An arginine projected from a lysine-rich helix of the target, a response regulatory domain-containing protein, marking the positively charged side of a site that also took in loops bearing acidic and aromatic residues. The binder was a 93-residue minibinder. All structures and binding effects described here came from computation, and none was measured.

Target sequence: MSQNLLFFVDEGGFEDFTPLFIEQGFSVDFEDSQRKANKLAKKNTYQVLVAEFSHNPEFRDRVSNIESLLATLEGSSPQAKIVILYDEMNQPQLDQLKARYRMDATLKFPINKDLLCQFIV

Starting binder sequence: QILGFRPLRSYPTPEARLENLEEEIAESAEKVAQLIHDFLTDPEPNDEQDTELFIQEVDKFSYMFSRGTYAYNRTLNDPNAPLSDEAERAERQ

Predicted complex (target, then binder):
Amino acid sequence: MSQNLLFFVDEGGFEDFTPLFIEQGFSVDFEDSQRKANKLAKKNTYQVLVAEFSHNPEFRDRVSNIESLLATLEGSSPQAKIVILYDEMNQPQLDQLKARYRMDATLKFPINKDLLCQFIV
Amino acid sequence: QILGFRPLRSYPTPEARLENLEEEIAESAEKVAQLIHDFLTDPEPNDEQDTELFIQEVDKFSYMFSRGTYAYNRTLNDPNAPLSDEAERAERQ
């Protein structure tokens, strides 16, 4: 069975880990749009999600940047490992989302590549 | 299309911050244009959820454009304006 990884990057500003994921044997779908990532999640089965959590304080009553994607994957890829990359400054907002959605690993920037690989295998 | 770590977002001078803000403003505007183009030309139909995600994304980057413009004008006109993205965000909270 193919090892499929969905890589969602929102704001970016960090190393492109796609080559690392390919080296680990994954077929990688990369998206930087919530809408496009959600469409992929609806139609494909993924073994791993690696997603950037971001929070813009100006959107105080807004849904998180990955909530729709996480909700979709609960239905379409319920066995997927969920790995979230985040900035420590957004820890309180991530904690709120963690209370409602399963996350198998949450990794702070700057990302340790060995640790990232441990959670996606 | 390789992503790299961004350089530090703390700037030694207002001039350096203004250059970064010009890039941020341009990137936000370009992202909005990209989002609109991709939505309108998507070969797969967009359902109600797709439309809601599109609107949320356009709203986010349009707001970032407006925020960047505000920060630019402030940095240009206020000698005490913050010289880092983190300090500016903290001040606005």

That arginine, target R35, lay against binder F39, D50 and L53. The binder loop between helices 1 and 2 met it and the nearby target K39, K42 and K43 with three acidic residues, D42, E44 and D47. Further along helix 2, binder K60 and Y63 rested on target F59. Each step was compared with the working design, the best variant up to that point.

## Step 1: Q49L

Q49L greatly reduced predicted binding. On helix 2, the glutamine had hydrogen-bonded to target N38 and K42. Leucine may have been too greasy for these polar neighbours, but the variant could not be placed reliably on the target. The starting design was retained.

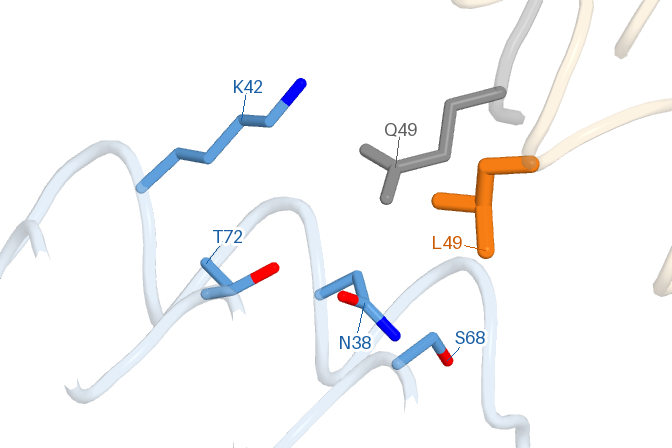
Q49L, with the old side chain in gray, the new one in orange, and target N38, K42, S68 and T72 in blue. Throughout, dashed lines are the polar contacts of just the one model drawn; only those that persist from model to model count as bonds in the text.

## Step 2: G4M

With G4M, predicted binding was essentially unchanged. The glycine in the binder's N-terminal loop had only grazed target G13 and F14, and methionine did little more, also brushing E15. It apparently found no pocket to fill and was not kept.

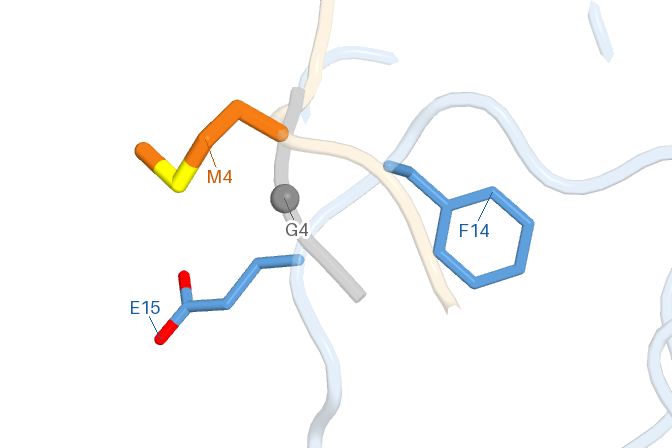
G4M beside target F14 and E15.

## Step 3: L3V+F39L+R92H

L3V+F39L+R92H was expected to hurt badly and was discarded. No reliable model of the complex emerged. Of the original residues, only F39 on helix 1 had a firm contact, against target R35. Losing an aromatic ring beside that arginine was a plausible cause, though the mutations were not separated.

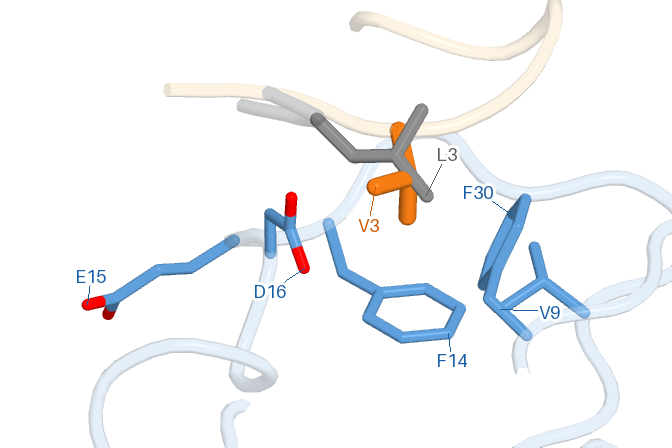
L3V with target V9, F14, E15, D16 and F30.

## Step 4: N46P+K60Y+F65Y

Predicted binding fell sharply with N46P+K60Y+F65Y. Proline removed the binder loop's hydrogen bonds from N46 to target R35 and K39. Y60 exchanged a salt bridge to target D10 for a hydrogen bond to N56, while position 65 made no lasting contact either way. The binder shifted, and its E44 lost links to target K39 and K43. No single mutation could be blamed, and the set was dropped.

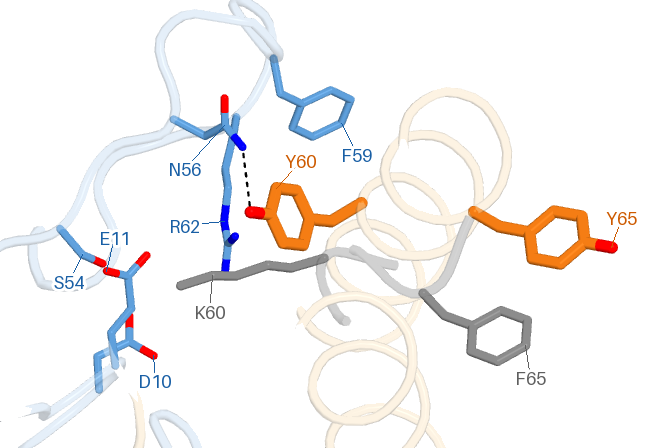
K60Y and F65Y, with target residues including D10, N56, F59 and R62.

## Step 5: Q49T

Q49T left predicted binding about the same and was not adopted. Threonine only skimmed target N38, giving up the hydrogen bonds to N38 and K42. Those bonds therefore seemed dispensable, and leucine's penalty more likely reflected its hydrophobicity or shape.

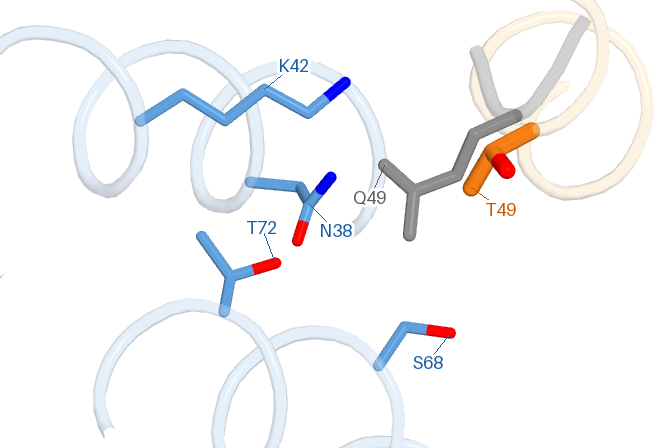
Q49T near target N38, K42, S68 and T72.

## Step 6: Y63F

Y63F was expected to help, and it entered the working design. This helix 2 ring stayed against target E58 and F59 and now also met N56, perhaps fitting more closely without its hydroxyl. Elsewhere, binder Q1 gained a backbone hydrogen bond with target D16, and binder I2 settled on target G13 and F14.

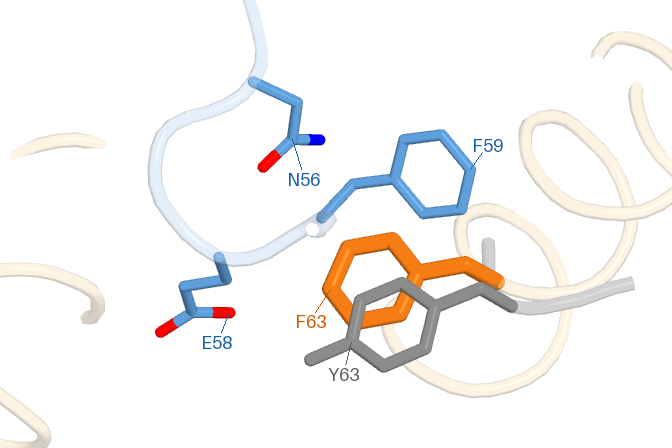
Y63F beside target N56, E58 and F59.

## Step 7: K60Y

On its own, K60Y improved predicted binding and was carried forward. The lysine had formed salt bridges with target D10 and E11 and a hydrogen bond to S54. Tyrosine instead hydrogen-bonded to target E11 and lay against H55, N56 and F59, suggesting that a ring with a polar tip suited this mixed surface. The loss in step 4 thus probably arose from the accompanying mutations or the different background.

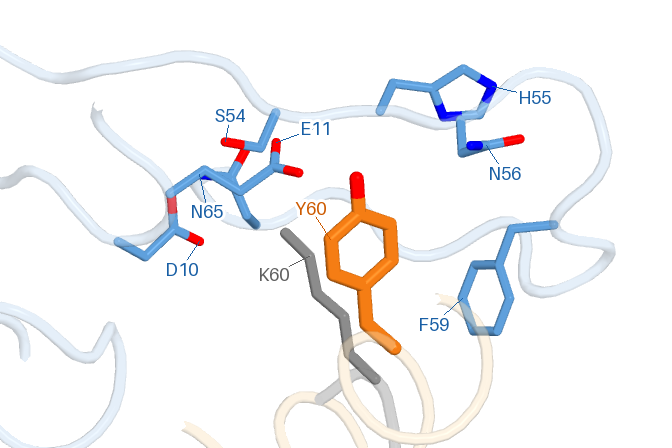
K60Y among target D10, E11, S54, H55, N56 and F59.

## Step 8: I2M+E44R+Y60F

I2M+E44R+Y60F strongly reduced predicted binding and was rejected. E44R broke a salt bridge with target K43 and put a positive charge near K39. Y60F removed the hydrogen bond to target E11, and I2M kept contact with target F14 but lost G13. Charge repulsion and the missing hydroxyl could both have contributed.

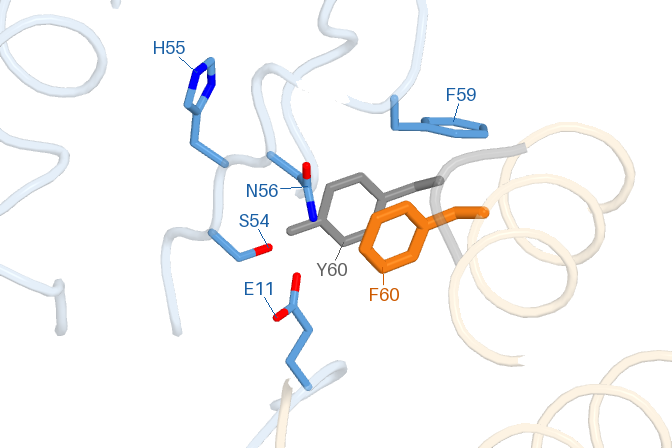
Y60F with target E11, S54, H55, N56 and F59.

## Step 9: F63K

F63K was expected to hurt, so phenylalanine stayed. Lysine still reached target F59 but no longer lay against N56 or E58. Although binder R67 gained a salt bridge to target E58, a broad ring seemed more useful at position 63 than a positive charge.

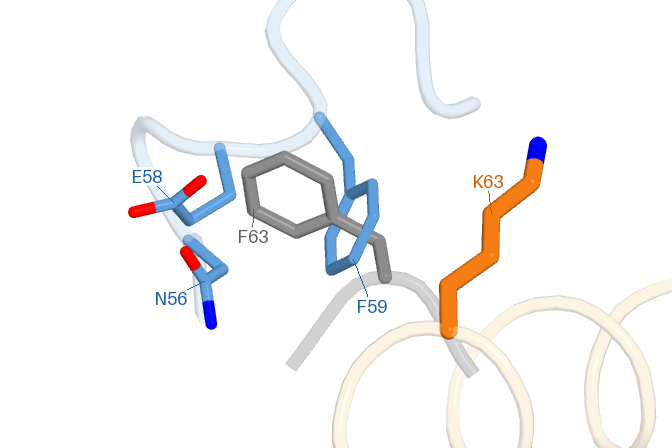
F63K beside target N56, E58 and F59.

## Step 10: R9H+E27F+S62T

Predicted binding improved with R9H+E27F+S62T, and all three joined the working design. In the N-terminal loop, H9 replaced a salt bridge to target D87 with a hydrogen bond and stayed against M89. On helix 1, F27 reached target E11, whereas the glutamate had lacked a stable contact. Position 62 remained off the interface. Replacing an acid with a ring near an acidic target loop may have helped, but no variant isolated that effect.

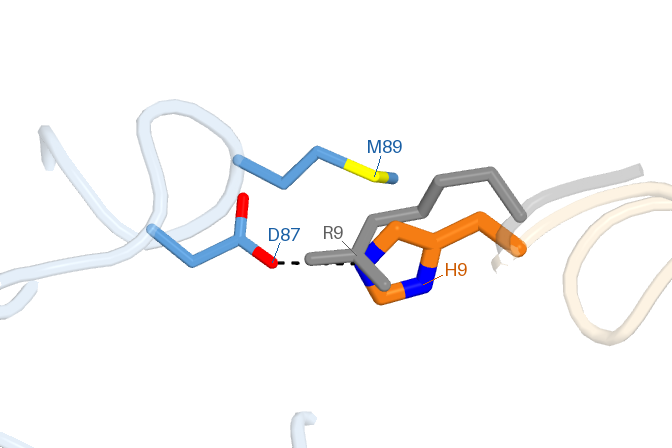
R9H next to target D87 and M89.

## Step 11: Q1F

Q1F made little difference to predicted binding and was left out. Both residues paired with target D16 through a backbone hydrogen bond, which probably explained why the side chain mattered so little.

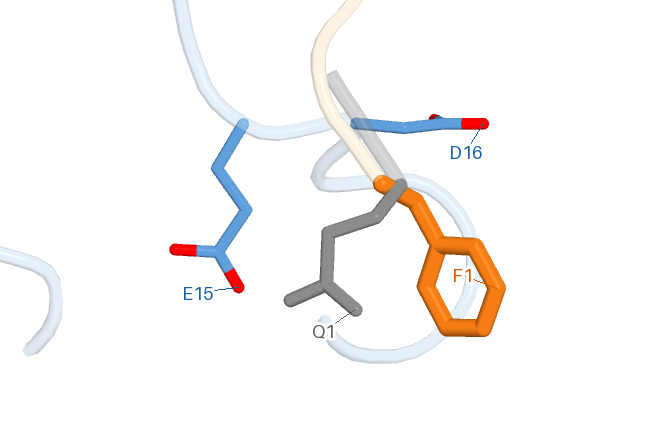
Q1F near target E15 and D16.

## Step 12: R92E

After R92E, predicted binding was roughly unchanged. A salt bridge from helix 3 to target E58 gave way to two neighbouring negative charges. The contacts did not explain why this went unpenalized. The working design kept arginine.

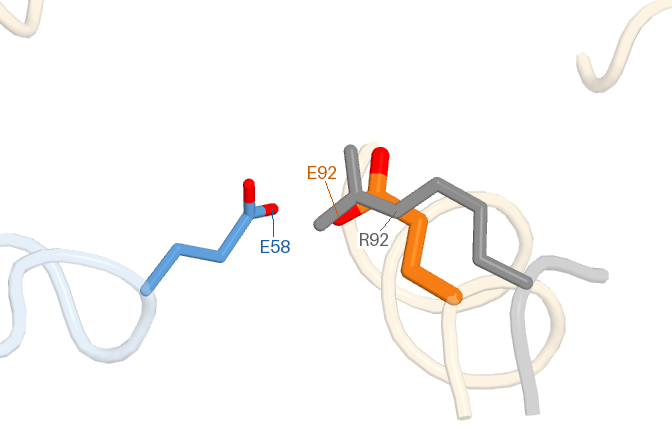
R92E beside target E58.

## Step 13: Q56W

Q56W was expected neither to help nor to hurt. On helix 2, glutamine had touched target V63, while tryptophan spread across target F59, D61, V63, S64 and N65 and added hydrogen bonds. The wider footprint brought no clear gain, for no evident reason, and the mutation was not retained.

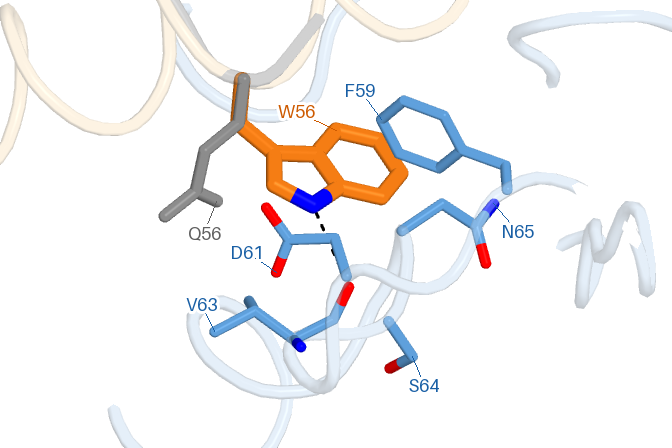
Q56W among target F59, D61, V63, S64 and N65.

## Step 14: L3Y+L53Q+E57Y

L3Y+L53Q+E57Y reduced predicted binding and was set aside. By now, binder L3 nestled against target F7, V9, D16 and F30, with backbone hydrogen bonds to G13 and F14. Tyrosine lost these contacts, perhaps because it was too large. On helix 2, Q53 gained hydrogen bonds to target N38 and S68, and Y57 to target D10. The displaced N-terminal loop was a likely but unproven cause.

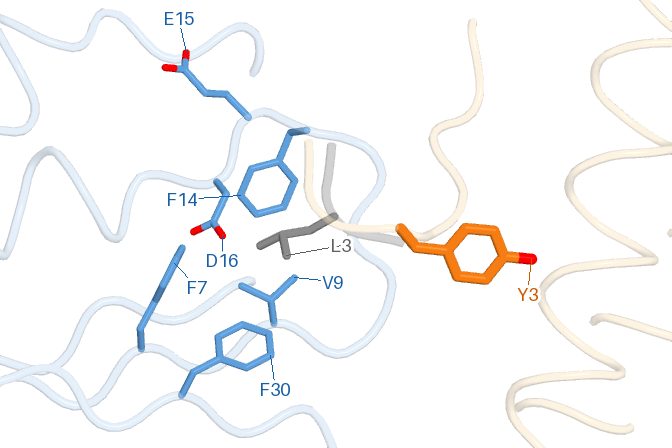
L3Y with target F7, V9, F14, D16 and F30.

## Step 15: D38S

Predicted binding held about level with D38S, which was not taken up. This helix 1 position lost its salt bridge to target K36, but it also shed a negative charge close to target D32 and added a hydrogen bond to R35. These effects may have cancelled.

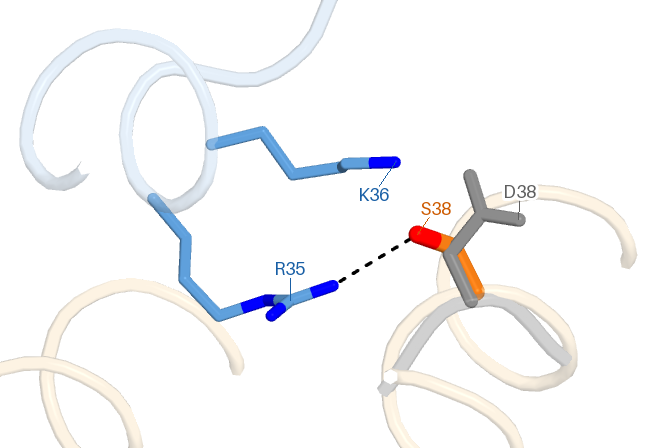
D38S beside target R35 and K36.

## Step 16: N46F+L53M+Y60R

N46F+L53M+Y60R was expected to hurt severely and went no further. F46 leaned on target R35 without asparagine's hydrogen bonds to R35 and K39, and M53 lost touch with target S68. R60 kept only target F59 from the tyrosine's partners. As in step 4, a large loss accompanied the replacement of N46, again alongside other mutations.

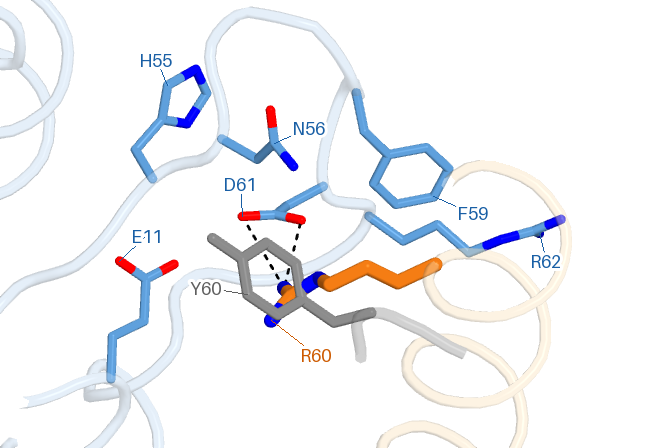
Y60R with target E11, H55, N56, F59, D61 and R62.

## Step 17: E91A

E91A had no appreciable effect on predicted binding and was not kept. Neither side chain at this helix 3 position made a lasting contact with the target, consistent with a minor role.

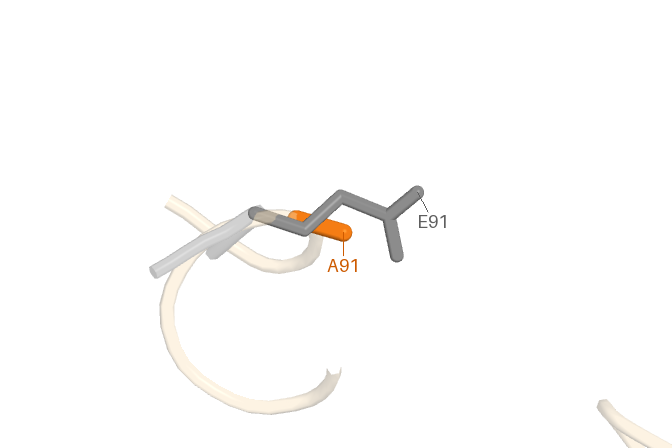
E91A, with no target residue near enough to be drawn.

## The resulting design

The best design overall was the working design from step 10, carrying R9H+E27F+K60Y+S62T+Y63F. Its interface was modelled with confidence, and its predicted binding was greatly improved over the start.

Final binder sequence: QILGFRPLHSYPTPEARLENLEEEIAFSAEKVAQLIHDFLTDPEPNDEQDTELFIQEVDYFTFMFSRGTYAYNRTLNDPNAPLSDEAERAERQ

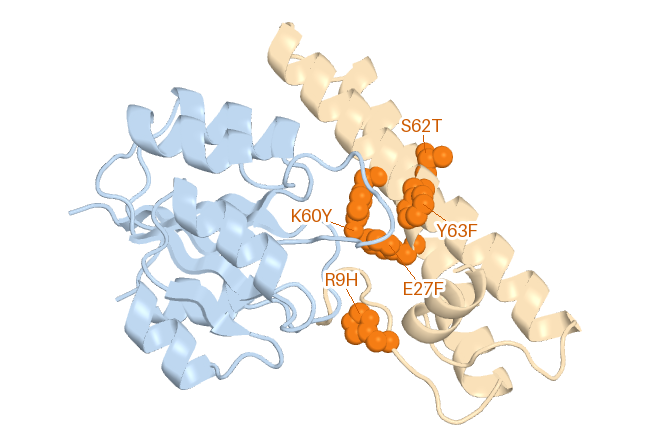
The whole final complex, with the target in pale blue, the binder in pale orange, and side chains that differ from the start as orange spheres.

## What the target wanted

The predictions most clearly favored aromatic residues on binder helix 2, facing target N56 and F59. At position 60, tyrosine outperformed lysine while hydrogen-bonding to target E11. At position 63, phenylalanine outperformed both tyrosine and lysine. Binder H9, F27 and T62 were favored as a group.

Combined mutations gave less direct support for the rest of the interface. Against the target's basic helix, they favored keeping the binder's aromatic F39 and an acidic, hydrogen-bonding loop that included E44 and N46. Binder L3 appeared to suit the hydrophobic patch of target F7, V9 and F30.

The predictions argued against leucine at binder position 49, where polar glutamine and threonine both served. More tentatively, they argued against a positive charge at 44, a nonpolar residue at 46 and a bulky ring at 3. Binder positions 1, 4, 38, 56, 91 and 92 tolerated the substitutions tried without benefit, so extra contact alone was no assurance of better predicted binding.